The target was a cupin type-2 domain-containing protein from Alphaproteobacteria, possibly one domain of a larger chain.

Target sequence: MIGIAEIAPNVSIGRHTHPGPESGYLIEGGFELLIDGEAPRMLKAGDSYKVPPRTVHDAKTGPEGAKVIATYVVEKGQPIASPAK

The binder was an antibody Fv, made of heavy-chain (HC) and light-chain (LC) variable domains.

Starting sequences: VH: DVQLQESGPSLVKPSQTLSLTCSVTGDSITGFYWSWIRKFPGNRLEYMGYVLLQYVTIYNPSLKSRISITRDTSKNQYYLDLNSVTTEDTATYYCANEDAAYWGQGTLVTVSA VL: DIVLTQSPATLSVTPGNSVSLSCRASQSIDEYLHWYQQKSHESPRLLIKYADERTSGIPSRFSGSGSGTDFTLSINSVETEDFGMYFCQQSELLPGTFGGGTKLEIK

Modelled complex:
């Protein structure tokens, strides 16, 4: 499953999980990627990232927002994303 | 269960902005895909775009720069704005949830001078 | 863009007979293909997701198969309530695209 996701400026998308791995490549803008158990990463256009299955993460954008090519592996019978605390 | 209801004008003039509201009951809009889909005369269906989680959107490239999908989590509503409409935007507009398992009843929008 | 080609455009059938509807993708979409039914004056209804998974409440006479580029919706022993439009839709490249539809009508 592949899409071009657009993220508004100066927001947090919220802590969540996916049943499968997420991979992404930033086209424009940037965000701080916050993966539980890892140091924060500042990403910009040209950078890529991975999120392990069922791992709580968040993204926080700066003034330019972000545009990302994102991939997800779905699991039958499960939602593609679930909120997390 | 989840219920979706479209609301907005049924007639819009060319060059104006088409604005629709989807009201959602039975689930929160913060955790799932929430989409706009339209059906043209002649039975052609088109995904217009999605809003995901908070503040994440995926748009149909054919509508880029004309489309905006937003939401208000306090009202459990999400919205479609389509700028600079033409008569080719005449369609029945549906809101739908993740995997389009639940659809609104649809609202016909006619673009006419 | 991924183009989905549905065939035939119209399929006439006598109730009790079985039919197969075809959907072909212009490139591999793995199993990310879904089938919808739309009857007159109703909203579309999801029948099959991910090529072969029936949604809740869908009769077992409906089944899906295929992967990659070639997909089939099968209806065993068509009933009178089954007549209407059938659409395939892909979700490999978001936002998804729909096929042009197959009209299932009474013979």

Numbering is sequential along each chain, and residues without an HC or LC label belong to the target. The site comprised a largely hydrophobic strand from Met1 to Ile7, the loop following it, and a stretch around Val74, Lys76 and Ile80. HC CDR2 and LC CDR3 made backbone hydrogen bonds with the strand, while LC CDR2 met Lys76. All structures and outcomes here were computed by structure prediction, not measured.

## Design 1

HC threonine 57 and LC tyrosine 50 both went to alanine. The threonine had hydrogen-bonded to the Glu6 backbone, and the tyrosine had lain against Val74 and Lys76. The variant's predicted affinity decreased relative to the start, which remained the working design. HC Ala57 kept only the main-chain bond, and LC Ala50 just grazed Lys76. Losing either the threonine hydroxyl or the ring could explain the drop.

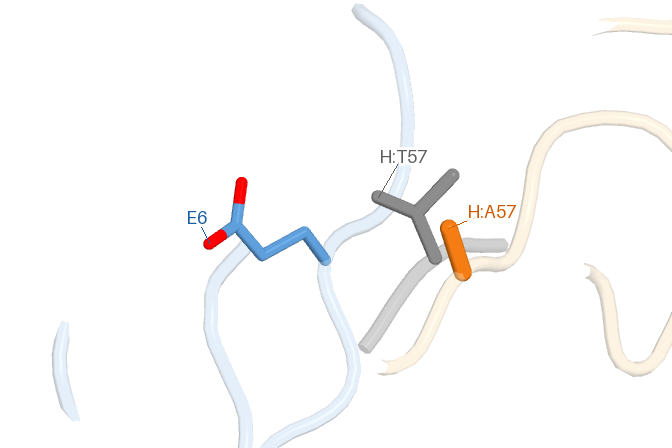
HC threonine 57 to alanine beside Glu6, with the old side chain gray, the new one orange and target residues blue. These views use one predicted model apiece and draw its polar contacts as dashes; the description keeps to bonds found in a majority of the models.

## Design 2

HC glycine 31, which had brushed Ala81 and Pro83, went to leucine, and HC leucine 53, which had rested on His16, went to proline. The interface was predicted to bind far worse. No reliable pose emerged, so contacts offered no explanation, though either substitution could have strained its loop.

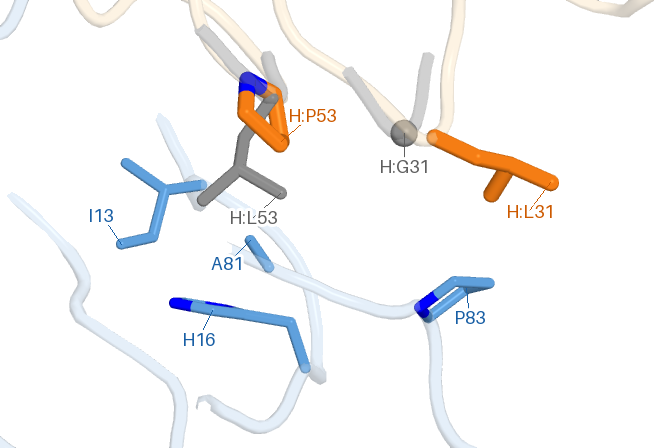
HC leucine 53 to proline and HC glycine 31 to leucine, with Ile13, His16, Ala81 and Pro83.

## Design 3

This design changed HC leucine 53 to serine, HC tyrosine 55 to leucine and HC tyrosine 59 to arginine. The old side chains had touched His16, Val11 and Glu6, respectively. The set was expected to weaken binding greatly. HC Arg59 formed a salt bridge with Glu6, but that apparently could not offset the lost packing on His16 and Val11 and the lost backbone bond from HC Gln54 to Ile13.

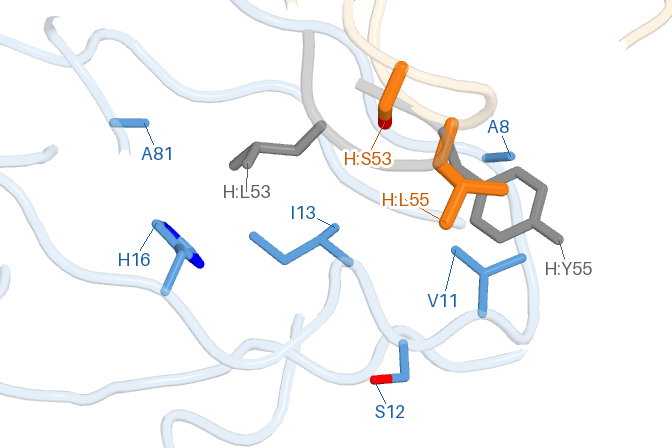
HC tyrosine 55 to leucine and HC leucine 53 to serine, with Ala8, Val11, Ile13 and His16.

## Design 4

HC tyrosine 55 went to glycine alone. It had leaned on Val11 while its backbone bonded to Ala8. The glycine form gripped the target more tightly in the prediction and became the working design. The Ala8 bond survived, and HC Leu53 now reached Ile13. The ring was evidently dispensable, and glycine's backbone freedom may have let the turn settle better.

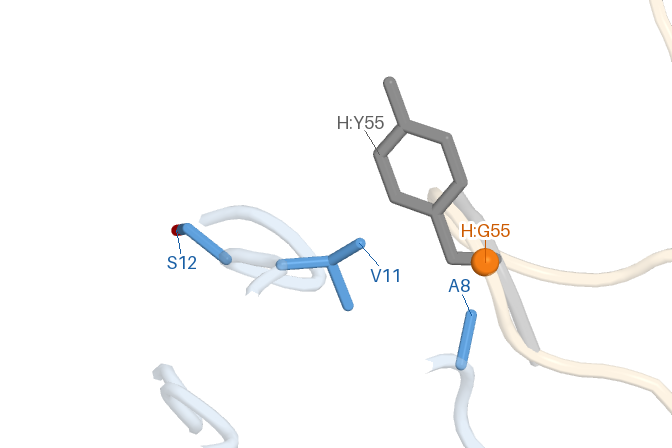
HC tyrosine 55 to glycine, with Ala8, Val11 and Ser12.

## Design 5

HC phenylalanine 32 went to glycine, HC glutamine 54 to asparagine and LC tyrosine 50 to aspartate. The first had grazed Ala81, the second had packed and hydrogen-bonded with Ile13, and the third had covered Val74 and Lys76. With these in place, the modelled binder fell far short of the working design. It could not be placed with confidence, leaving the responsible substitution unclear.

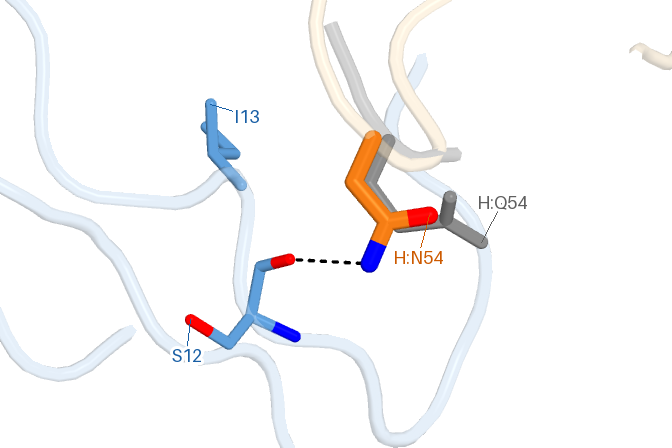
HC glutamine 54 to asparagine, with Ser12 and Ile13.

## Design 6

HC glutamine 54 to asparagine was paired with HC isoleucine 58 to phenylalanine. The old residues had sat against Ile13 and Ala5, respectively. In the model, the pair left the binder much worse at binding, again without a dependable pose. Suspicion fell on the asparagine, shared with design 5 and one methylene shorter than glutamine.

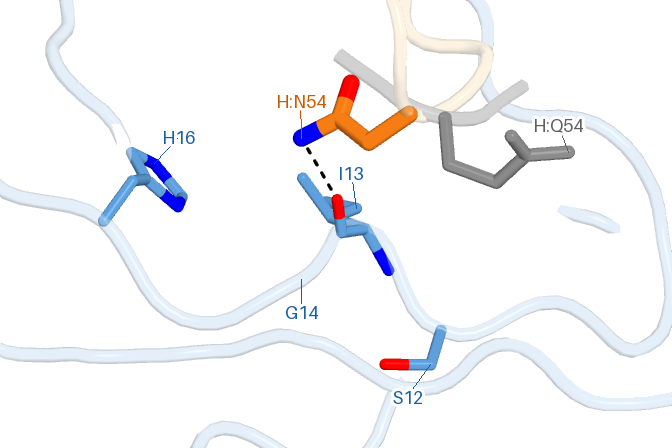
HC glutamine 54 to asparagine, with Ser12, Ile13, Gly14 and His16.

## Design 7

HC glycine 31 went to asparagine, HC phenylalanine 32 to glycine and HC isoleucine 58 to phenylalanine. The first two had only skimmed the surface around Ala81, and the isoleucine had touched Ala5. Predicted affinity increased, and all three were carried forward.

HC Phe58 spread across Gly3, Ile4, Ala5 and Tyr72, a flat ring suiting the room left by small strand residues. HC Gly32 made a backbone bond with Ala81, HC Leu52 closed onto Ile80 and Ala81, and HC Leu53 also reached Ala81, while HC Asn31 stayed peripheral. These gains apparently outweighed lost LC polar bonds to Lys76 and Met1, although no single substitution could take the credit.

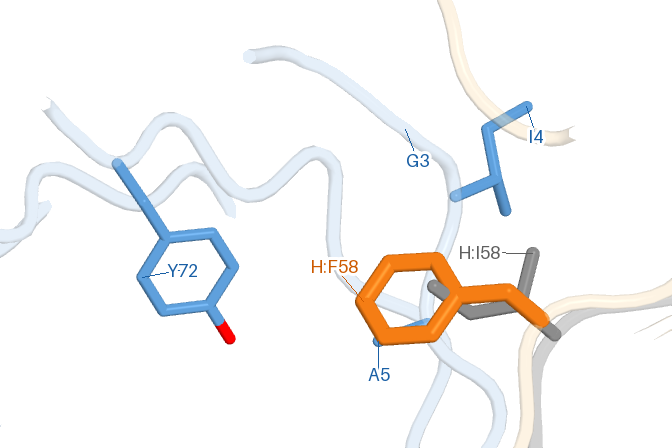
HC isoleucine 58 to phenylalanine, with Gly3, Ile4, Ala5 and Tyr72.

## Design 8

On this new background, HC glutamine 54, still against Ile13, went to asparagine, and LC tyrosine 50, against Lys76, went to aspartate. The computed interface bound far worse, and its geometry was uncertain. Any attraction between aspartate and Lys76 seemingly failed to make up for the missing ring, the shorter amide or both.

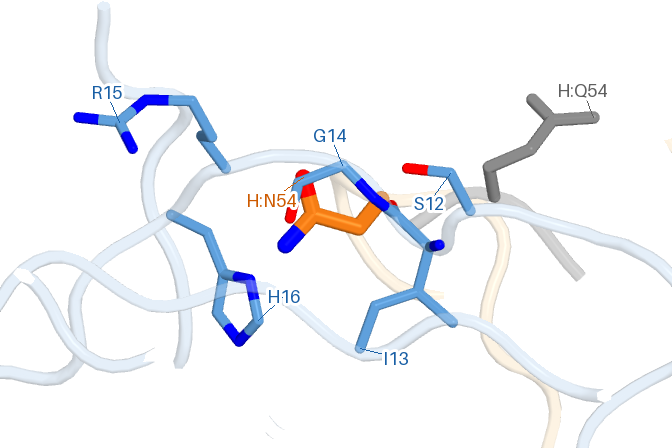
HC glutamine 54 to asparagine, laid onto the earlier design's pose, with Ser12 through His16.

## Design 9

HC phenylalanine 58 went to methionine and LC leucine 94 to phenylalanine. The ring had covered Gly3 to Ala5 and Tyr72, and the leucine had touched Met1 and Ile2. The pair was expected to weaken binding. HC Met58 held the strand but missed Tyr72, and LC Phe94 kept only its backbone bond to Ile2. Hydrophobicity alone seemed insufficient without the matching shape.

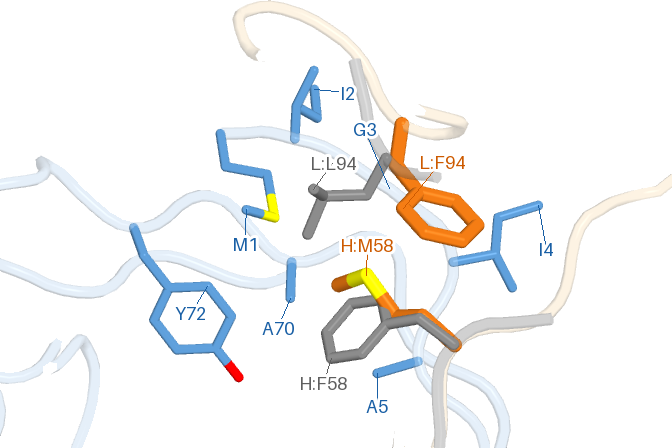
HC phenylalanine 58 to methionine and LC leucine 94 to phenylalanine, with Met1 through Ala5 and Tyr72.

## Design 10

HC valine 56 went to methionine, HC phenylalanine 58 to leucine and HC tyrosine 59 to glutamate. The valine had touched Ile7 and Ile13, the phenylalanine the strand and Tyr72, and the tyrosine Glu6. This form was predicted to grip less tightly. HC Met56 added Ala5, but HC Leu58 lost Ala5 and Tyr72, and HC Glu59 brought a probably repulsive negative charge close to Glu6.

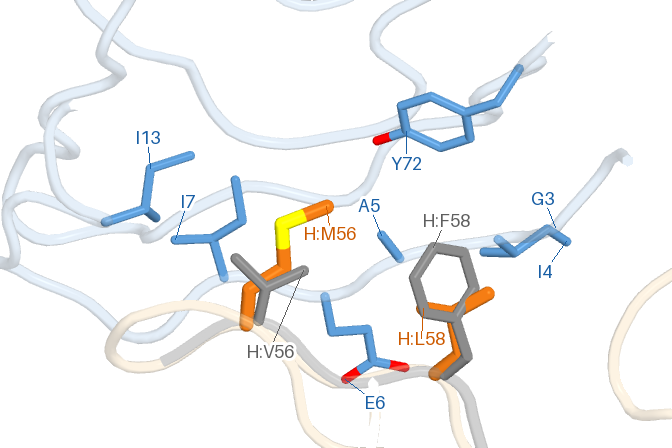
HC valine 56 to methionine and HC phenylalanine 58 to leucine, with Gly3 through Ile7, Ile13 and Tyr72.

## Design 11

HC aspartate 99, which had no consistent target contact, went to leucine, and LC leucine 93, which had rested on Ile2, went to isoleucine. With both in place, the binder was predicted to outbind the working design, and replaced it. HC Leu99 still made no stable contact and LC Ile93 only brushed Ile2, so their own contacts did not explain the gain. The effect may have been indirect, since LC Glu31 now lay against Lys76 and LC Leu94 reached Gly3.

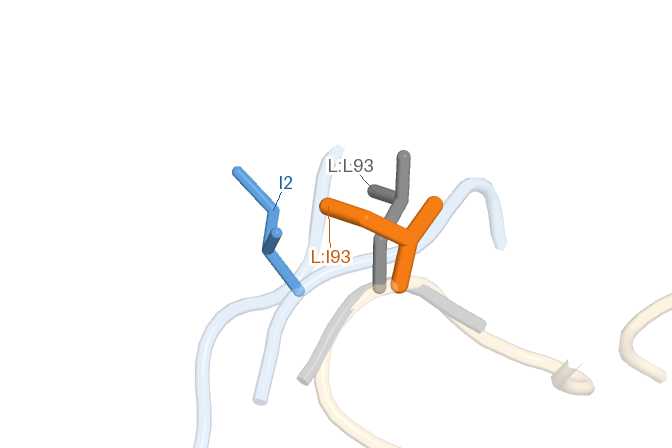
LC leucine 93 to isoleucine, with Ile2.

## Design 12

LC glutamate 31, salt-bridged to Lys76, went to tyrosine, and LC glutamate 92, backbone-bonded to Ile2, went to arginine. In the model, this left the binder far worse at binding. LC Tyr31 touched Lys76 without the charge pairing, and LC Arg92 kept the backbone bond. Farther off, HC Leu52 left Ile80 and Ala81. Making the LC more positive near a target lysine probably contributed.

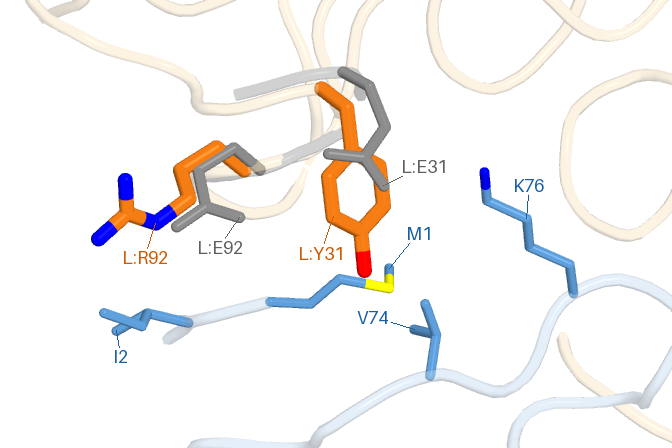
LC glutamate 92 to arginine and LC glutamate 31 to tyrosine, with Met1, Ile2, Val74 and Lys76.

## Design 13

HC glutamine 54, on Ile13, went to asparagine, while HC phenylalanine 58, on the strand and Tyr72, reverted to isoleucine. Predicted affinity decreased sharply, with no trustworthy pose. Isoleucine had supported a defined interface earlier, so the asparagine was again the likelier cause, though it was never tested alone.

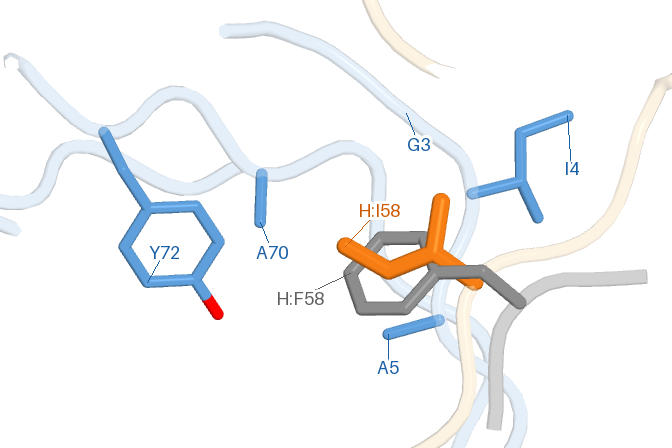
HC phenylalanine 58 to isoleucine, with Gly3 through Ala5, Ala70 and Tyr72.

## Design 14

HC leucine 52, against Ile80 and Ala81, went to glutamate, and LC glutamate 92, bonded to the Ile2 backbone, went to aspartate. The interface was computed to bind far worse. The pose was too uncertain to read, but putting a carboxylate against a nonpolar patch was plausibly costly.

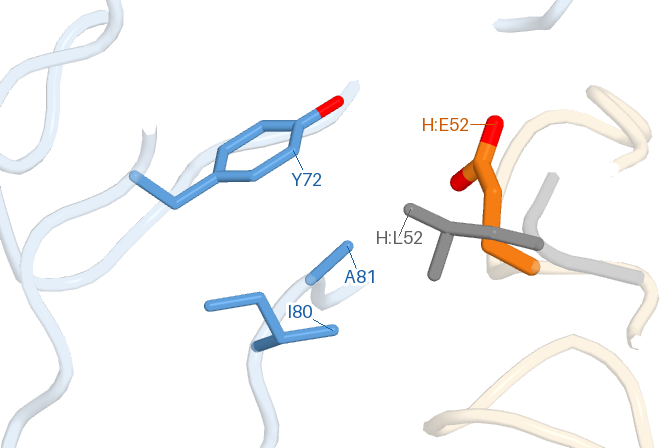
HC leucine 52 to glutamate, laid onto the earlier design's pose, with Tyr72, Ile80 and Ala81.

## Design 15

HC leucine 52 went to isoleucine, LC tyrosine 32 to phenylalanine and LC tyrosine 50 to lysine. The leucine had touched Ile80 and Ala81, both tyrosines Val74, and LC Tyr50 also Lys76. These were expected to weaken binding severely, and no convincing pose was found. Repulsion from Lys76 was one possibility, but the two conservative substitutions could not be cleared.

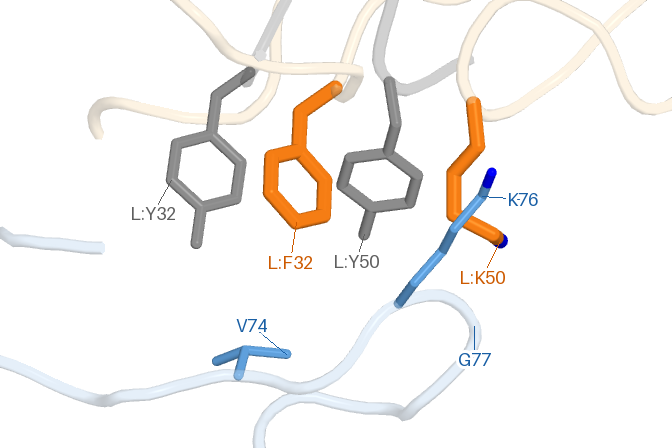
LC tyrosine 50 to lysine and LC tyrosine 32 to phenylalanine, with Val74, Lys76 and Gly77.

## Design 16

HC leucine 53, spanning Ile13, His16 and Ala81, went to valine, and LC tyrosine 50, over Val74 and Lys76, went to serine. The modelled binder gripped far less tightly. HC Val53 no longer reached Ala81, LC Ser50 made no lasting contact, and HC Gln54 lost its bond to Ile13. Both replacements were probably too short.

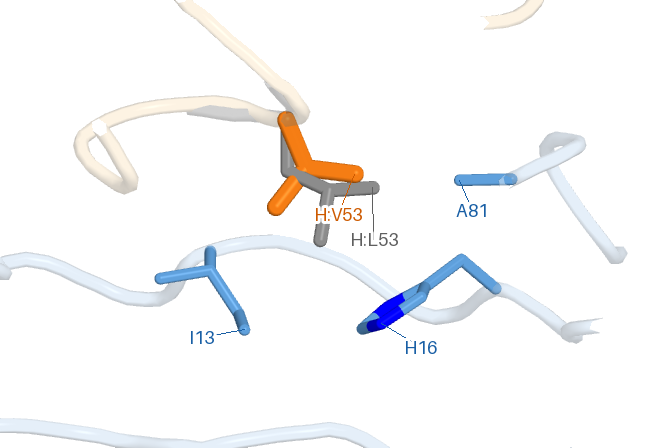
HC leucine 53 to valine, with Ile13, His16 and Ala81.

## Design 17

HC phenylalanine 58 went to serine and HC tyrosine 59 to aspartate. Between them, the rings had covered Gly3 through Glu6 and Tyr72. With these substitutions, the binder was predicted to underperform the working design by a wide margin. HC Ser58 hydrogen-bonded to the Ile4 backbone, apparently a poor exchange for the packing, and HC Asp59 disengaged from the like-charged Glu6.

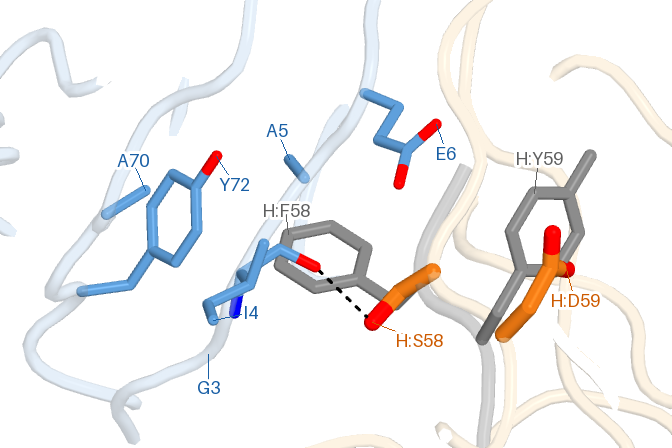
HC phenylalanine 58 to serine and HC tyrosine 59 to aspartate, with Gly3 through Glu6 and Tyr72.

## Design 18

HC threonine 30, on Pro83, went to serine, and HC phenylalanine 58, on the strand and Tyr72, went to methionine. In the model, the binder was left worse at binding. HC Ser30 kept Pro83, whereas HC Met58 lost Ile4 and Tyr72, again suggesting that the ring fitted this patch better.

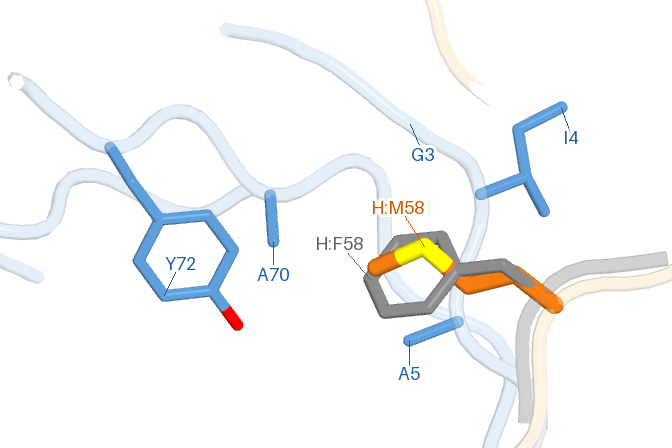
HC phenylalanine 58 to methionine, with Gly3 through Ala5, Ala70 and Tyr72.

## The final design and what the target wanted

Design 11 was the best overall, with a confidently modelled interface and far better predicted binding than the start. It carried HC Asn31, HC Gly32, HC Gly55, HC Phe58, HC Leu99 and LC Ile93.

Final sequences: VH: DVQLQESGPSLVKPSQTLSLTCSVTGDSITNGYWSWIRKFPGNRLEYMGYVLLQGVTFYNPSLKSRISITRDTSKNQYYLDLNSVTTEDTATYYCANELAAYWGQGTLVTVSA VL: DIVLTQSPATLSVTPGNSVSLSCRASQSIDEYLHWYQQKSHESPRLLIKYADERTSGIPSRFSGSGSGTDFTLSINSVETEDFGMYFCQQSEILPGTFGGGTKLEIK

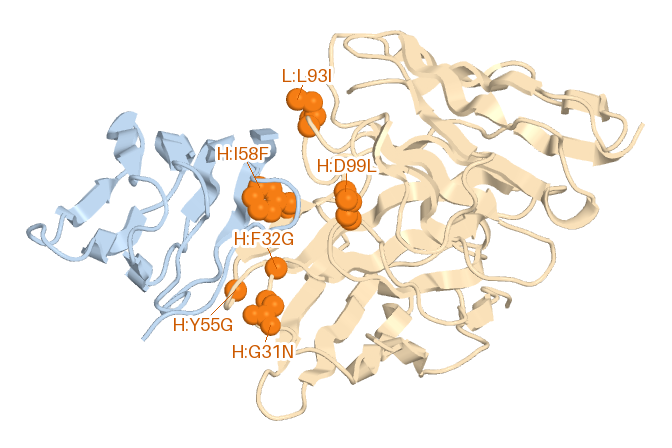
The final complex, with the target pale blue, the binder pale orange and side chains that differ from the start as orange spheres.

The predictions favored backbone hydrogen bonds to Ile2, Glu6, Ala8, Ile13 and Ala81, surrounded by closely fitted side chains. Along the strand, that meant an aromatic ring at HC 58 reaching Tyr72, leucine at LC 94, threonine at HC 57 and tyrosine at HC 59. Against the loops, it meant leucines at HC 52 and HC 53 and glutamine at HC 54, with glycines at HC 55 and HC 32, where the backbone made the bonds. Lys76 was best met by tyrosine at LC 50, flanked by the acidic LC Glu31 and LC Glu53.

The predictions disfavored asparagine at HC 54, acids at HC 52 or HC 59, added positive charge on the LC face, and smaller side chains at HC 53, HC 58 or LC 50. Only the glycine at HC 55 was tested alone, so the other preferences remained inferences from combined substitutions.